# Editing a minibinder against a phosphopantetheine-binding protein

The target is a phosphopantetheine-binding protein from Actinomycetes.

Target sequence: MDGLPLTSSGKLDRNALPAPEQSTTATGRGPRDHTEEVLCRLFAELLGVDEVGIDVDFFEHGGHSLLATRLIGRIRKELKVDVKVTMVFRSPTVAQLAAQIEKLSTSSRPQLRPMNV

Starting binder: GDDSELVKDLVKLISDIIKKEEEGDKEDFKQEVKNVYEQARKEHPDKVKDIDEFDDDDPLDFFVELINAFEDDEEALLDVLRKAKK

Predicted starting complex, target first:
């Protein structure tokens, strides 16, 4: 009864698919994805400010080693990724840190294994 | 004490330890983290009860875990760091 509509080229009906996220708020350098949104919140919370842009350097805006260790703990709990403190020192902005986190996610793709039932 | 002085002292001690890992002998850093862990076990066993032994595979990550175990008692963390630094 209910089948996926296909074009003659065998592709899904594009009208049934939402466009890629288009409500990117480019007013200033705001977050563009979920990872950056989480990091901006954590930066703001730990630095004691209302909001941070993705180019804000954690250490130039009041961050330090104690806060960096707390940041890592929050990231591990909220994003479920295995980040290290040295990653924050080397990549101290939200944009840089999010890019490093993205690399961890792609390199941890499931290996070829039997399907888990 | 004053909360700003507590945090300032913690930041200094933590930064000095981390700096040793980057600029000093890695074995010296590992030993210092082990000393911090031994003091934490001695003075505040409840804080580190889930950390059964020193993990020397990644001493920096272990140090981060150790610091976060004291998240609710920064004065205890300062006491441990000062005792371990001697």
């Amino acid at each position: 009864m209910d089948g996926l509509p296909l074009t003659s080229s065998g592709k899904l009906d594009r009208n049934a698919l939402p466009a890629p996220e288009q409500s990117t708020t480019a007013t200033g350098r705001g977050p563009r994805d979920h990872t950056e949104e989480v990091l901006c919140r954590l930066f703001a919370e730990l630095l004691g400010v209302d909001e941070v842009g993705i180019d804000v350097d954690f250490f130039e805006h009041g961050g330090h080693s104690l806060l960096a260790t707390r940041l890592i703990g929050r990231i591990r709990k909220e994003l479920k990724v295995d980040v290290k403190v040295t990653m924050v020192f080397r990549s101290p902005t939200v944009a840089q840190l999010a890019a490093q986190i993205e690399k961890l996610s792609t390199s941890s793709r499931p290996q070829l294994r039997p399907m888990n039932v | 004490g004053d909360d700003s002085e507590l945090v300032k002292d913690l930041v200094k001690l933590i930064s000095d330890i981390i700096k040793k890992e980057e600029e000093g002998d890695k074995e010296d850093f590992k030993q210092e983290v082990k000393n911090v862990y031994e003091q934490a076990r001695k003075e505040h066993p409840d804080k580190v009860k889930d950390i059964d032994e020193f993990d020397d595979d990644d001493p920096l990550d272990f140090f981060v875990e150790l610091i976060n175990a004291f998240e609710d008692d920064e004065e205890a963390l300062l006491d441990v760091l000062r005792k371990a630094k001697k």

All structures and binding effects below are computed predictions, not measurements.

## Design 1

D58->Y/E65->D/N68->M is predicted to impair binding. Binder loop residue D58 forms a salt bridge with target K84, which tyrosine cannot replace, while N68 only grazes the target and E65 has no stable partner. The variant has no reliable placement, so the start remains the running best.

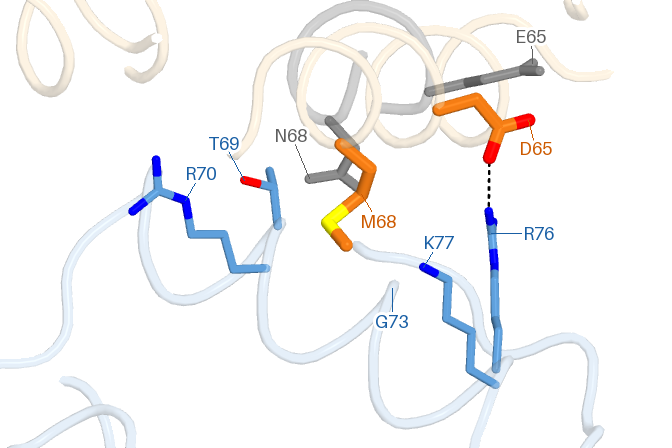
N68->M and E65->D near target T69, R70, G73 and R76, with old side chains gray, new ones orange and target residues blue. In every panel, a dashed line is a polar contact in that particular model; the text goes by what most predictions agree on, which may be fewer bonds.

## Design 2

With L60->I/V64->K/E71->M, predicted binding is reduced, and no clear binding mode emerges. Lysine puts a charge where V64 rests against target T69, and methionine gives up E71's salt bridge with target R70. Either could be costly, and the start stands.

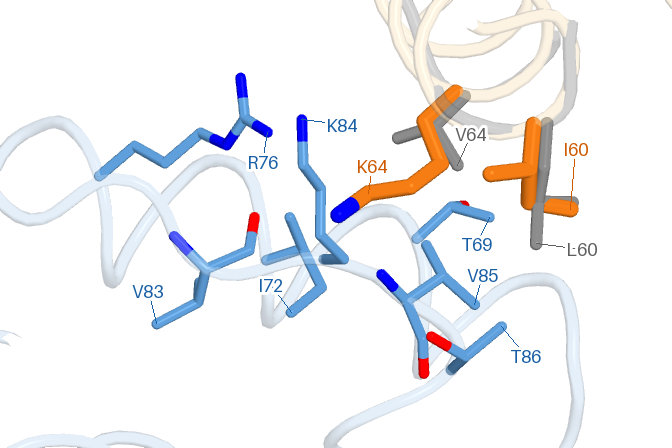
V64->K and L60->I overlaid on the earlier pose, near target T69, I72 and R76.

## Design 3

S4->Y/S15->T/E65->D/I67->V is predicted to be advantageous and becomes the running best. T15 preserves the hydrogen bond to target S65. The smaller V67 still meets target T69 and adds a backbone hydrogen bond to R70, perhaps by letting helix 3 sit closer. Binder Y4 and D65 make no lasting contact.

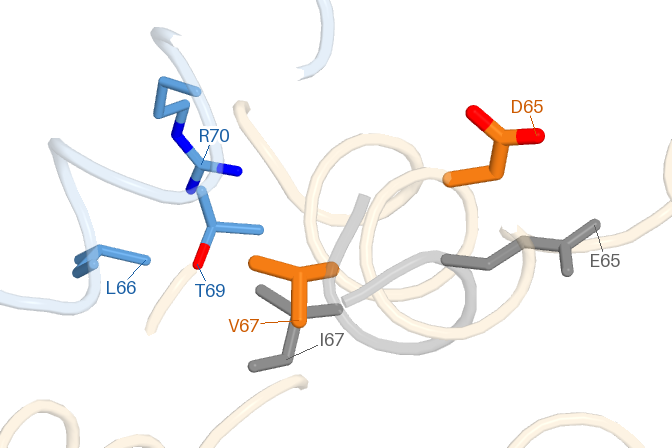
I67->V and E65->D with target L66, T69 and R70.

## Design 4

V7->I/E22->R/V67->I/E74->R makes the modelled interface deteriorate sharply, leaving no dependable pose. E74, on helix 4, pairs with target R70, so arginine there probably turns attraction into repulsion. The isoleucines also add bulk against target H64 and T69. The edits are dropped.

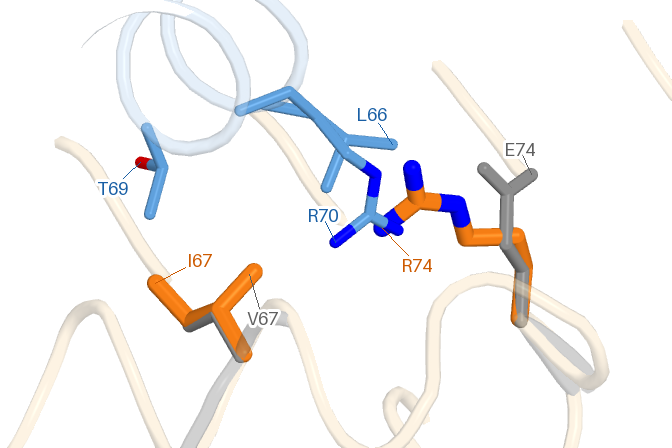
E74->R and V67->I overlaid on the earlier pose, near target L66, T69 and R70.

## Design 5

With D58->Y/L60->E/N68->M, the modelled interface improves greatly, giving a new running best.

L60, on helix 3, only packed against target V85. Glutamate forms a salt bridge with R76, lies against K84 and hydrogen-bonds to the V85 backbone, a good chemical match for this basic patch. M68 trades asparagine's hydrogen bonds for packing along target R70, G73 and R74, where glycine leaves room for a long side chain. Y58 exchanges the K84 salt bridge for contact with target Q111. Binder V64 loses its T69 contact, and V67 its backbone bond to R70.

Y58 and M68 also appeared in design 1, so their value seems to depend on context. E60 may be the difference, but the background has changed too.

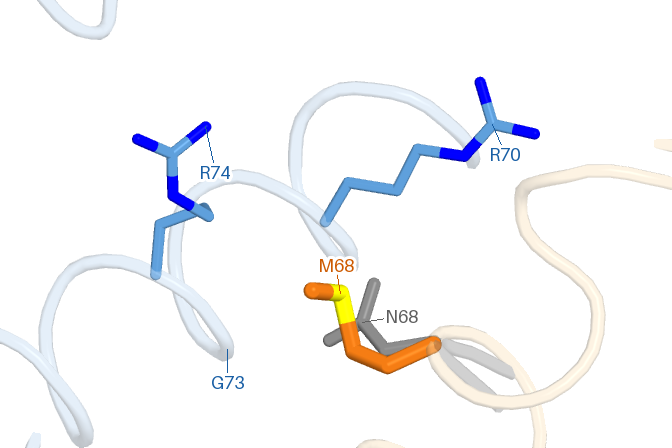
N68->M with target R70, G73 and R74, the old binder overlaid on the new pose.

## Design 6

Y58->F/E60->Q/V67->D/E74->Q is predicted to be very damaging and is discarded. The glutamines remove the charges that pair with target R76 and R70, while aspartate puts a charge where valine meets target T69. With no trustworthy pose, these possible costs cannot be separated.

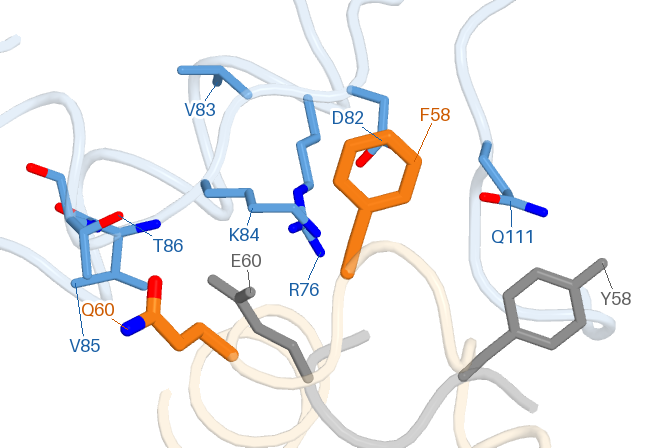
E60->Q and Y58->F overlaid on the earlier pose, near target R76, K84, V85 and Q111.

## Design 7

Predicted binding is greatly reduced by I18->M/E22->P/E60->P, so design 5 stands. On helix 1, I18 packs against target V85 and F89, and E22 pairs with target R90. The prolines remove salt-bridging groups and may distort helices 1 and 3, which could explain why the variant finds no settled position.

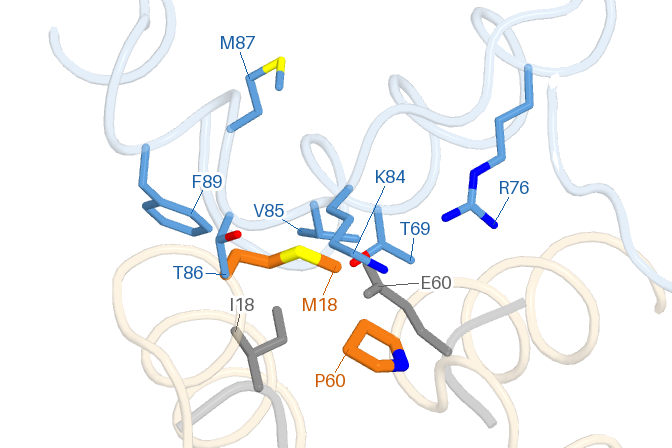
I18->M and E60->P overlaid on the earlier pose, near target R76, V85 and F89.

## Design 8

L10->M/F63->H/E71->D/E74->D is predicted to impair binding severely and is set aside without a credible pose. The aspartates keep their charge but may be too short to reach target R70. Methionine reshapes the contact with target L66, and histidine makes the one with T69 more polar.

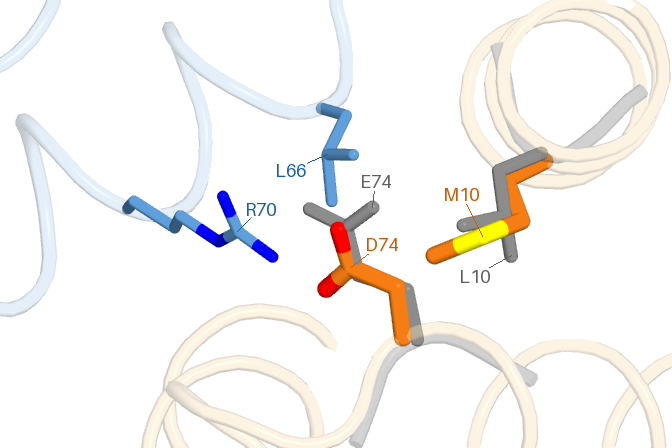
E74->D and L10->M overlaid on the earlier pose, near target L66 and R70.

## Design 9

The modelled interface deteriorates badly with L10->F/V11->L/I18->K, which is not kept. L10 and V11 fit against target L66 and H64, where larger residues may crowd. Lysine brings a charge to the hydrophobic target pair V85 and F89. The variant cannot be placed reliably enough to test either idea.

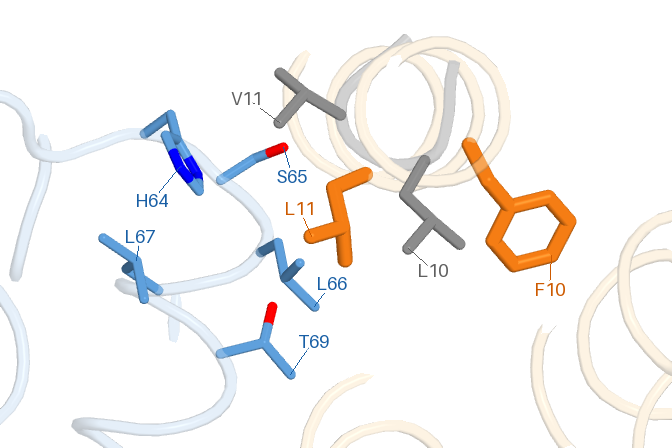
V11->L and L10->F overlaid on the earlier pose, near target H64, S65 and L66.

## Design 10

D52->G/E60->I/F62->Y/E71->M is predicted to be highly damaging, with no defined binding mode, and design 5 stays ahead. Isoleucine can supply neither E60's salt bridge to target R76 nor its side-chain hydrogen bonding, a plausible cost. E71 had rested on target R70, while D52 and F62 had little or no contact.

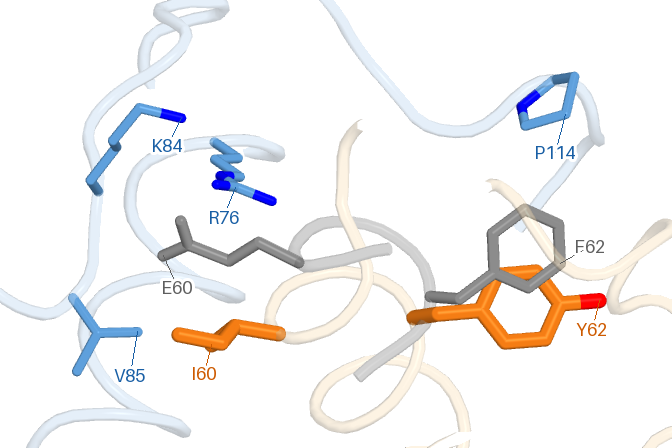
E60->I and F62->Y overlaid on the earlier pose, near target R76, K84 and V85.

## Design 11

For D52->K/D55->H/E71->A, predicted binding is much reduced, and the edits are abandoned. These binder loop residues make modest contact at most: D52 brushes target P114 and E71 lies against R70. That hardly explains the loss of a clear pose, although removing acids may matter opposite a basic surface.

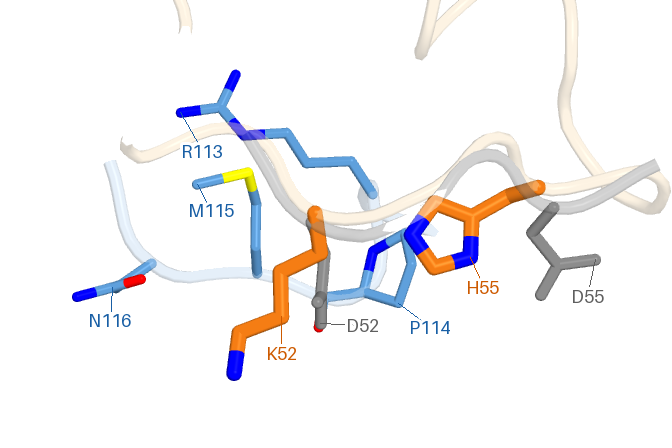
D52->K and D55->H overlaid on the earlier pose, near target R113, P114 and N116.

## Design 12

D50->Y/F63->I/D65->E/E71->F is predicted to impair binding heavily and is not carried forward. Isoleucine removes the ring that meets target T69, phenylalanine replaces an acid beside target R70, and glutamate lengthens the partner of target R113. The placement is too uncertain to show which matters.

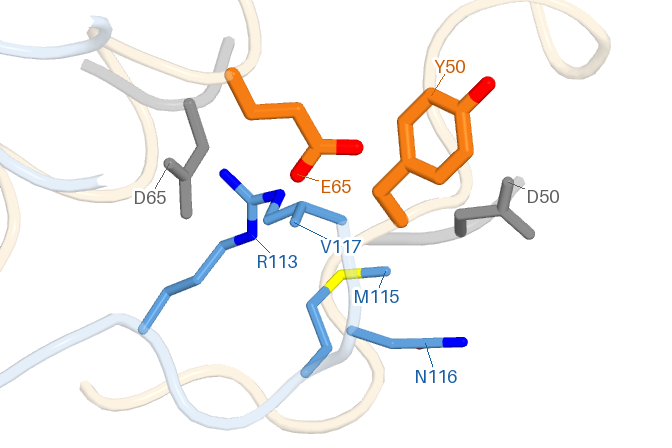
D50->Y and D65->E overlaid on the earlier pose, near target R113 and N116.

## Design 13

With E60->R/E74->R/L77->F, the modelled interface deteriorates drastically, and design 5 remains the running best. The arginines replace acids paired with target R76 and R70, so repulsion is a likely reason that no convincing pose survives. L77 had only skimmed target L66.

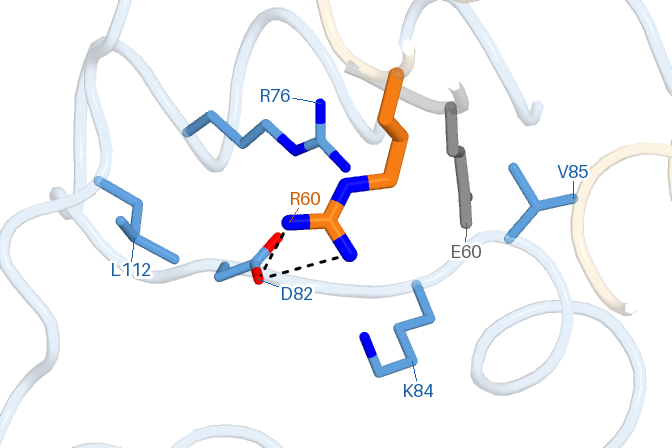
E60->R with target R76, D82, K84 and V85.

## Design 14

G1->S/I14->V/E22->L/L77->F is predicted to improve binding and becomes the running best. L22 gives up the salt bridge with target R90, keeps T86 and reaches F89, extending the hydrophobic contact. V14 still meets target S65 and L66.

Binder V11 now also packs against L66, and T15 and I18 against S65, although V11 loses its backbone hydrogen bond to S65. The smaller valine may let helix 1 settle closer, but no edit is tested alone. Binder S1 and F77 make no stable contact.

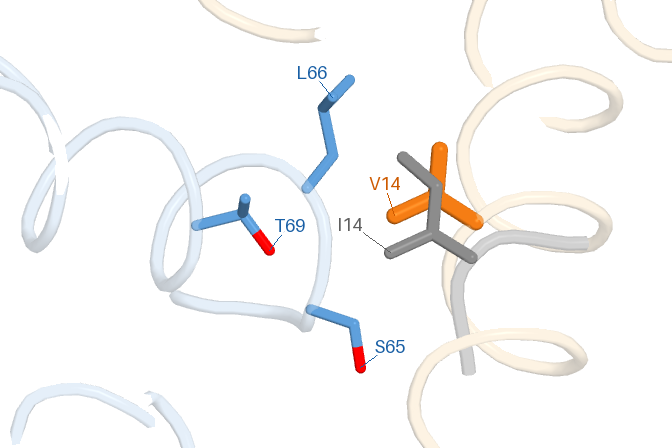
I14->V with target S65, L66 and T69.

## Design 15

E60->A/F63->L/D65->H is predicted to be strongly damaging and is dropped. Alanine still touches target V85 but loses K84 and the hydrogen bond to the V85 backbone. Leucine scarcely reaches target T69. D65 pairs with target R76 in the running best, whereas histidine only brushes it. A new contact between binder V67 and target L66 apparently cannot compensate.

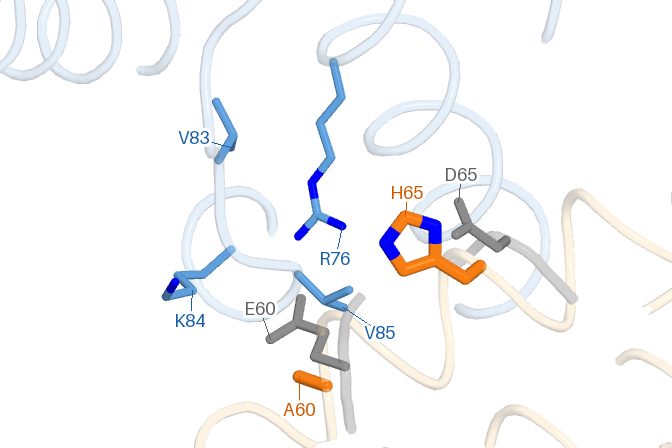
E60->A and D65->H with target R76, K84 and V85.

## Design 16

Predicted binding is sharply reduced with I18->M/F63->H/V64->Y/V67->T, so design 14 stands. M18 keeps target V85 but loses S65 and F89. H63 hardly meets target T69, though T67 retains it. Y64 trades T69 for G73 and R76 while keeping I72. Its bulk may displace helix 3, since binder E60 leaves V85 and forms a salt bridge with K84.

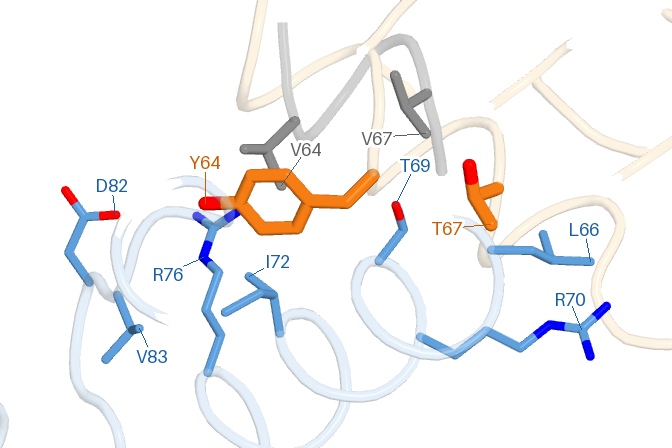
V64->Y and V67->T with target T69, I72 and R76.

## Design 17

L10->I/E60->W/M68->I makes the modelled interface deteriorate greatly and is not kept. I10 still meets target L66, but W60 retains only V85 packing, and the shorter, branched I68 reaches R70 without G73 or R74. The binder shifts, perhaps to accommodate tryptophan, and helix 1 loses packing against target S65 and F89.

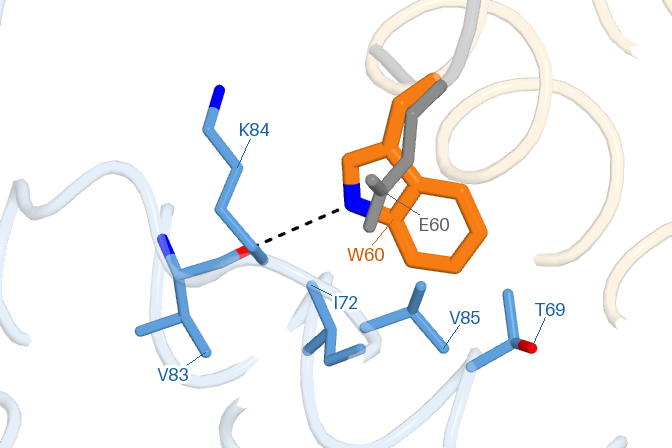
E60->W with target I72, K84 and V85.

## What this target wants

Design 14 is the best overall. It combines the edits of designs 3, 5 and 14 and is predicted to bind far better than the start.

Final binder: SDDYELVKDLVKLVTDIIKKELEGDKEDFKQEVKNVYEQARKEHPDKVKDIDEFDDDYPEDFFVDLVMAFEDDEEAFLDVLRKAKK

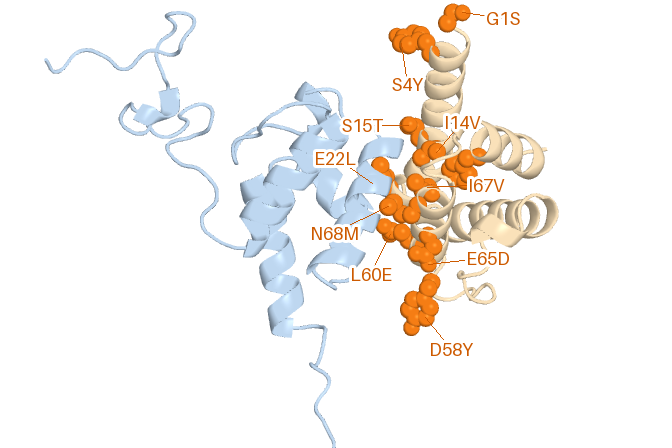
The final complex, with the target pale blue, the binder pale orange and changed side chains as orange spheres.

Edits always came in groups, so individual preferences are inferences. On binder helix 1, the predictions favor aliphatic L10, V11 and V14 against target H64, S65 and L66, a hydroxyl at position 15 for S65, and hydrophobic I18 and L22 over V85, T86 and F89.

On helix 3, they favor aromatic F63 and compact V64 and V67 around target T69, with a long, unbranched M68 across G73. Acids suit the surrounding basic residues: binder E60 reaches target K84 and the V85 backbone, D61 pairs with K84 despite lying near D82, D65 pairs with R76, E71 with R74, and E74 with R70.

The predictions disfavor removing or reversing these negative charges, especially at positions 60 and 74, along with helix prolines and bulky or charged replacements at the close packing positions.